The target is an Auxiliary Activity family 9 catalytic domain-containing protein from Leotiomycetes.

Target sequence: MLSIITLAGIISAVAAHGTVSGIVADGIYYIGYNPSMQYITPNPATVGWKTPKDLDNGFIAPAAYANADIICHVGAGNAQAAAPIKAGGKVNLQWTPWPTTHKGPVLDYLANCNGPCETADKSKLKWFKIGESALIDPKKMTNGYWATDQLIANNNTWTITIPTSIATGNYVLRHEIIGLHAAGQANGAQNYPQCFNLAVKSSGTENPDGVLATTFYKATDPGIKFDLYSAFTSYTIPGPPLYASAITVSQTAPPKPTASATGVYTVF

Starting nanobody, numbered sequentially along the chain: QLQLVESGGGLVQAGGSLRLSCTASGSSKLMGWFRQGPGKEREFVAVINVRSGITYYVDSVKGRFTISRDNAKNTLYLQMNSLKSEDTAVYYCAAALNLNDEMKYWGKGTRVTVSS

Every structure here, and every gain, loss or lack of change in binding, is a computational estimate rather than a measurement.

Judged against the starting design, the N100G variant's predicted hold on the target is far firmer. The binder's Asn100, in CDR3, rests against target Lys53, whereas glycine only grazes target Gln38, Pro52, Lys53 and Leu55. The pose shifts, however, and contacts form elsewhere. Binder Leu30 meets target Tyr39, the backbone of binder Asp101 hydrogen-bonds to that tyrosine, and binder Asn49 hydrogen-bonds to the backbone of target Leu55. Removing the side chain plausibly lets the nanobody settle into a better fit. N100G is carried forward.

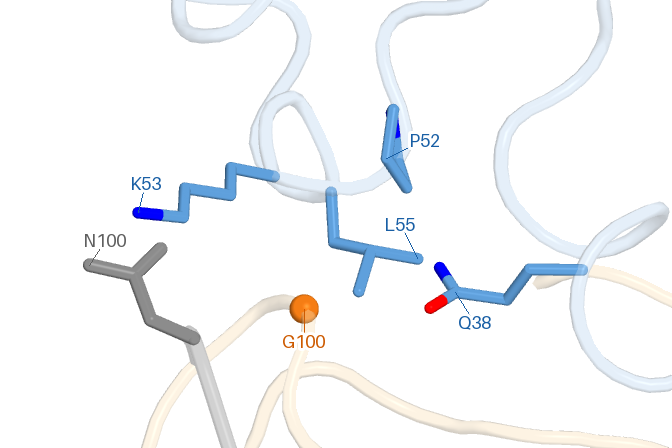
N100G beside target Gln38, Pro52, Lys53 and Leu55, with the old binder laid onto the new pose, the old side chain gray, the new one orange and target residues blue. Each close-up shows one of several predicted models, with close polar atoms joined by dashes; a bond that most other predictions lack is treated as absent in the text.

For the Y56F variant, modelled binding to the target probably stays about level with the best design so far. Binder Tyr56, just past CDR2, lies against target Asn34, Pro35, Ser36 and Leu55 and hydrogen-bonds to target Asn57. Phenylalanine lacks the hydroxyl and loses that bond but keeps the packing, which suggests that the ring does most of the work. Tyrosine stays.

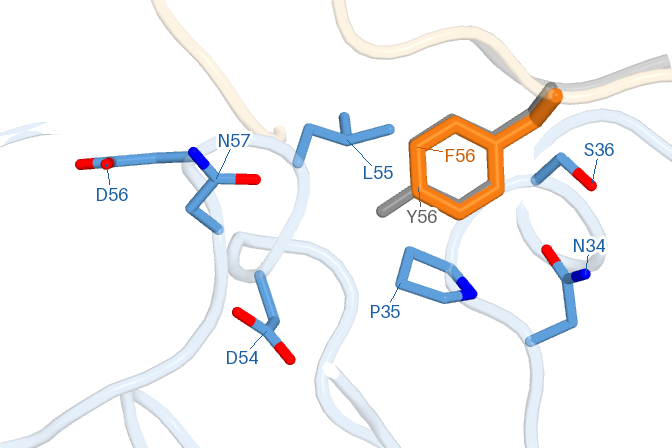
Y56F with target Asn34, Pro35, Ser36, Leu55 and Asn57.

The computed binding outcome for D101I, with the best design so far as the point of comparison, is a large loss. Binder Asp101, in CDR3, hydrogen-bonds to target Tyr39 through its backbone. Isoleucine could in principle do the same, but this variant cannot be placed reliably on the target, so there are no new contacts to explain the result. A branched, hydrophobic residue may disturb the shape of the loop. Aspartate stays.

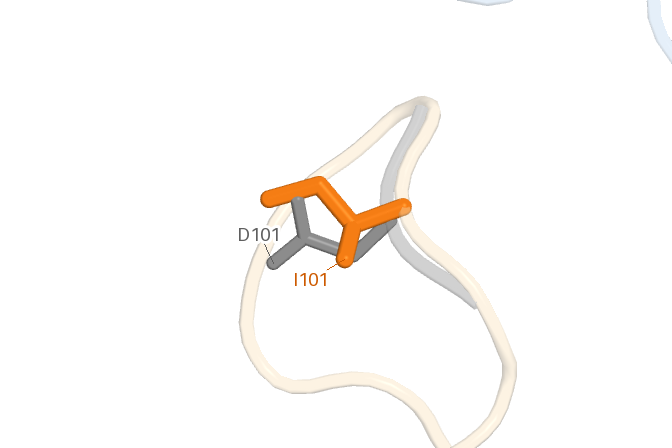
D101I, with no target residue close enough to be drawn.

G53F appears inconsequential for predicted binding. Neither glycine nor phenylalanine at this CDR2 position of the binder makes a lasting contact with the target, so the added ring presumably finds nothing to bury itself against. The best design so far keeps Gly53.

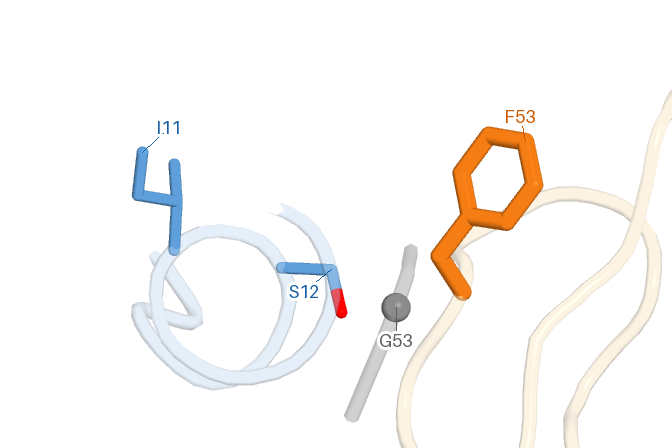
G53F with target Ile11 and Ser12.

Compared with the best design so far, the L30V variant's modelled hold on the target is firmer. Binder Leu30, at the end of CDR1, touches target Tyr39 and Leu55, while the shorter valine reaches only Leu55. The pose shifts again, bringing binder Val47 against Tyr39. The hydrogen bonds from binder Asn49 and the Asp101 backbone both disappear, so a better nonpolar fit seems to outweigh them. L30V is carried forward with N100G.

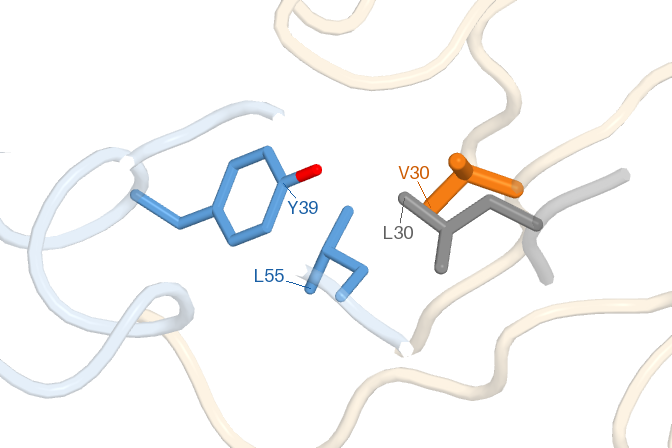
L30V with target Tyr39 and Leu55.

For the Y56L variant, binding to the target is expected to deteriorate. Leucine at this binder position still touches target Pro35 and Ser36, but gives up tyrosine's packing with Asn34 and Leu55 and its hydrogen bond to Asn57. Since phenylalanine does without that bond at little cost, the lost packing is the likelier cause. A branched aliphatic side chain apparently cannot span the patch as a flat ring does. The substitution is dropped.

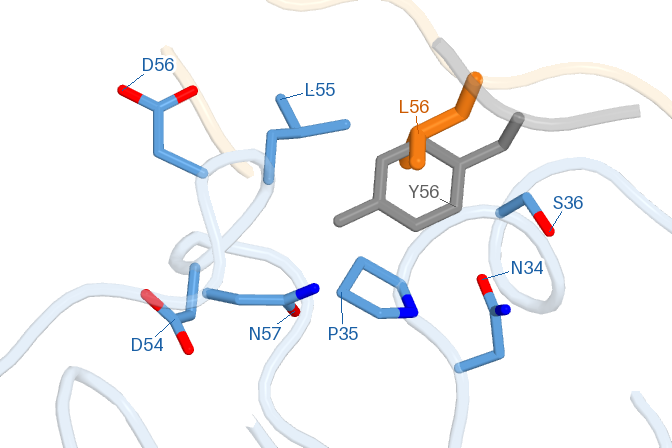
Y56L with target Asn34, Pro35, Ser36, Leu55 and Asn57.

The predicted binding outcome for L99I, set against the best design so far, is a loss. Binder Leu99, in CDR3, sits against target Lys53 and Leu55, and isoleucine keeps only the Lys53 contact. Binder Tyr56 gains a hydrogen bond to the backbone of target Leu55, which does not make up the difference. Moving the branch closer to the main chain probably leaves the side chain the wrong shape to reach Leu55. Leucine stays.

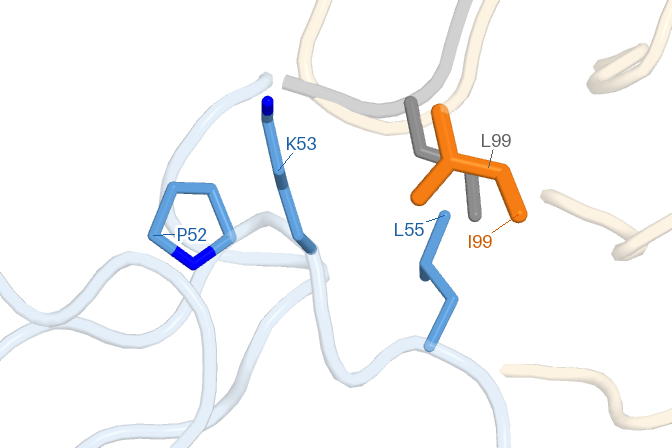
L99I with target Pro52, Lys53 and Leu55.

N49A appears beneficial to computed binding. In the best design so far, binder Asn49 in CDR2 no longer has its earlier hydrogen bond and only skims target Leu55 and Asp56. Alanine nestles against Leu55, and nearby binder residues engage too: Ser52 meets target Asp56, Ile54 meets target Asn57, and Tyr56 hydrogen-bonds to the Leu55 backbone. Binder Phe44 loses its contact with target Ile40. Exchanging an idle amide for a methyl group beside a hydrophobic residue may let CDR2 sit closer. N49A is carried forward with L30V and N100G.

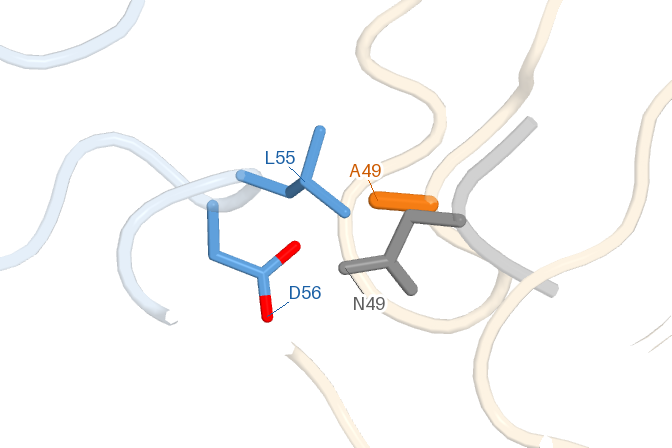
N49A with target Leu55 and Asp56.

Judged against the best design so far, the Y56T variant's predicted hold on the target is far looser. Binder Tyr56 covers target Asn34, Pro35, Ser36 and Leu55 and hydrogen-bonds to the Leu55 backbone. Threonine retains only the contact with Ser36. Although binder Val47 now touches Leu55, the small side chain probably leaves too much of the patch uncovered. Tyrosine stays.

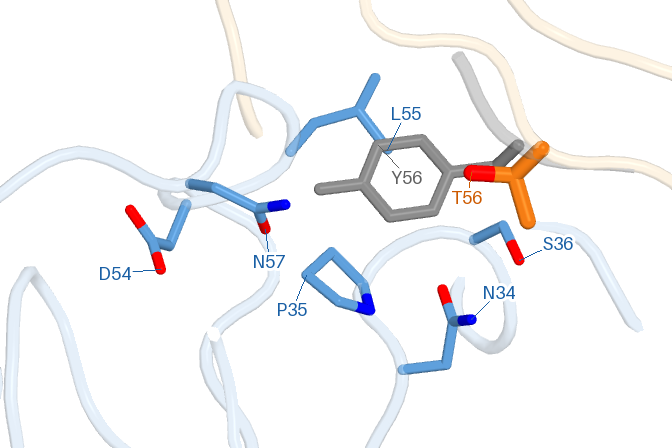
Y56T with target Asn34, Pro35, Ser36 and Leu55.

For the I54T variant, modelled binding probably persists with little change. Binder Ile54, in CDR2, lies against target Asp56 and Asn57, and threonine touches only Asp56. Binder Ser52 loses its hydrogen bond to Asp56, while binder Ala49 and Leu99 gain contact with that residue and binder Val47 with target Leu55. These changes seem to offset one another, and isoleucine is retained.

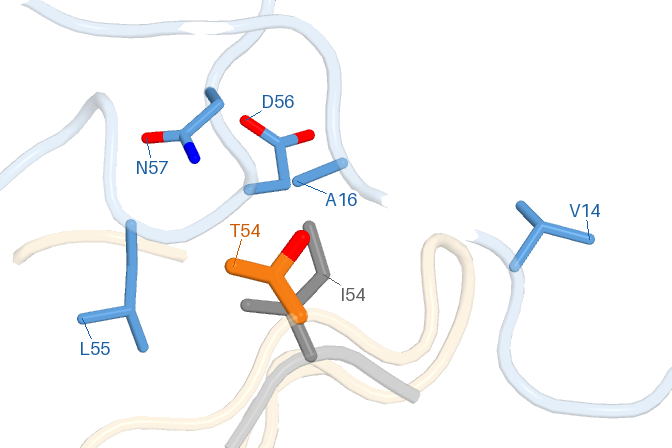
I54T with target Leu55, Asp56 and Asn57.

The computed binding outcome for Y56Q, relative to the best design so far, is a loss. The binder's glutamine hydrogen-bonds to target Asn34 and touches both it and Ser36. It lacks tyrosine's contacts with target Pro35 and Leu55, including the backbone hydrogen bond. A new polar link is apparently a poor exchange for the ring's broad surface, in keeping with the other variants here. The substitution is dropped.

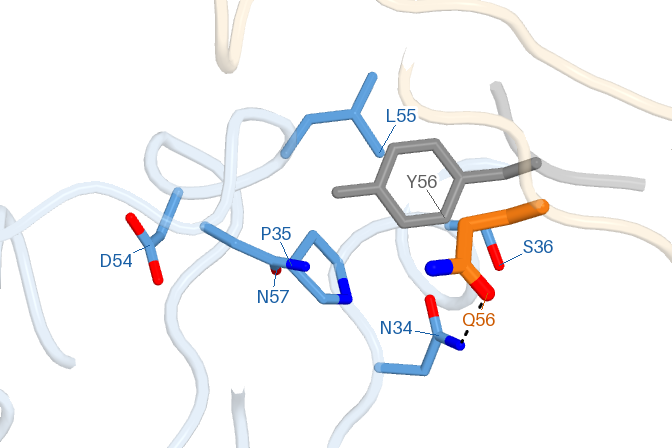
Y56Q with target Asn34, Pro35, Ser36 and Leu55.

R51Y appears to make little difference to predicted binding. Binder Arg51, in CDR2, has no consistent contact with the target, and neither does tyrosine. The positive charge therefore seems to contribute little, even with target Asp56 in the vicinity. The best design so far keeps arginine.

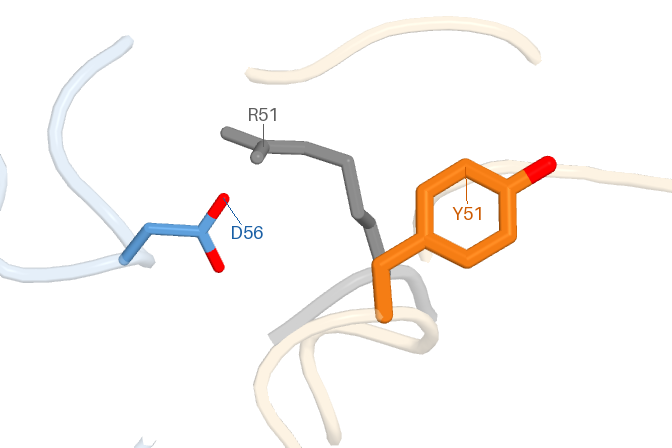
R51Y with target Asp56.

Next to the best design so far, the L99N variant's modelled hold on the target is neither firmer nor looser. Asparagine preserves the binder leucine's contacts with target Lys53 and Leu55 and adds a hydrogen bond to target Asp56. The backbone of binder Ser52 also bonds to Asp56, while binder Tyr56 loses touch with target Pro35. Taken with L99I, this suggests that reaching both Lys53 and Leu55 matters more than hydrophobicity, and asparagine branches at the same carbon as leucine. With no clear gain, leucine stays.

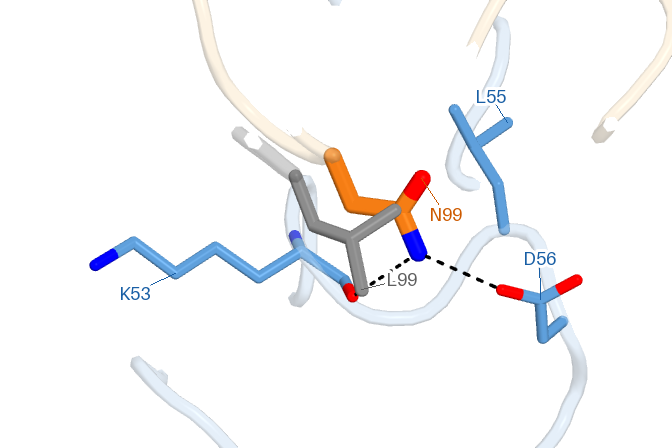
L99N with target Lys53, Leu55 and Asp56.

For the I54P variant, binding to the target is expected to remain much the same. Proline keeps the binder isoleucine's contacts with target Asp56 and Asn57. Binder Ser52 loses both its hydrogen bond and its packing with Asp56, but binder Ala49 and Leu99 come against that residue, and binder Val47 against target Leu55. CDR2 seems to absorb the rigid residue by redistributing its contacts. The substitution is not carried forward.

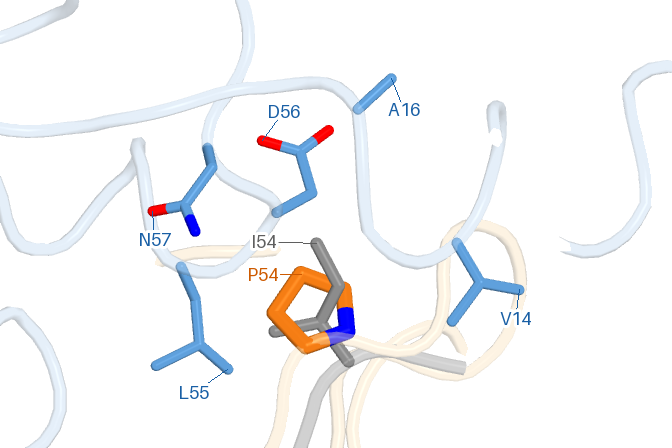
I54P with target Leu55, Asp56 and Asn57.

The predicted binding outcome for G100H, with the best design so far as the reference, is a loss. Binder Gly100 only brushes target Gln38, Pro52 and Lys53. Histidine leans on Lys53, as the original asparagine does, while binder Leu99 loses that lysine and meets target Asp56 instead. Both side chains tried here fare worse than glycine, so this CDR3 position probably needs either the space or the backbone freedom that glycine provides. Glycine stays.

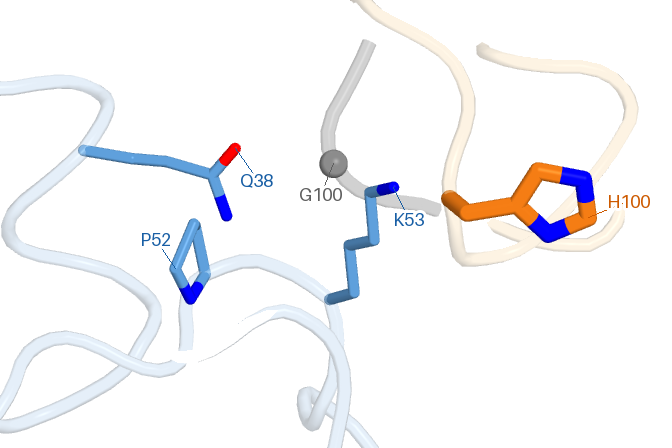
G100H with target Gln38, Pro52 and Lys53.

The best design overall is L30V/N49A/N100G. It has a confidently modelled interface and is predicted to bind far better than the starting nanobody.

Final sequence: QLQLVESGGGLVQAGGSLRLSCTASGSSKVMGWFRQGPGKEREFVAVIAVRSGITYYVDSVKGRFTISRDNAKNTLYLQMNSLKSEDTAVYYCAAALNLGDEMKYWGKGTRVTVSS

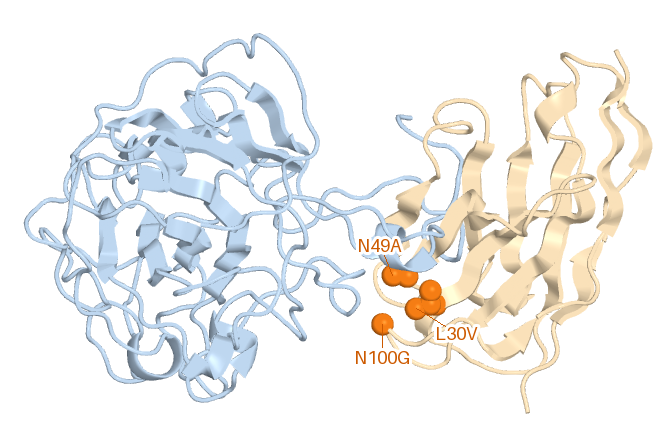
The whole final complex, with the target pale blue, the binder pale orange and the side chains that differ from the start as orange spheres.

The predictions favor a binder that fits closely around the target's helical Pro35, Ser36 and Tyr39 and its loop from Lys53 to Asn57. Target Tyr39 is met by the binder's nonpolar Phe34, Phe44, Val47 and Met103, none of which is varied here. Target Leu55 is surrounded by binder Val30, Ala49, Tyr56 and Leu99.

On the binder, the predictions favor an aromatic ring at position 56, spanning from target Asn34 to Leu55, with the hydroxyl dispensable in the background where it is tested. They favor small residues at positions 30, 49 and 100: valine, alanine and glycine, respectively. Position 99 does best with a side chain that reaches both target Lys53 and Leu55, as leucine and asparagine do. Positions 51, 53 and 54 tolerate the substitutions tried without benefiting from them.

The changes to avoid are a non-aromatic residue at 56, isoleucine at 99 or in place of Asp101, and added bulk at 100. Across these variants, predicted binding seems to follow the shape of the fit more closely than the gain or loss of an individual hydrogen bond.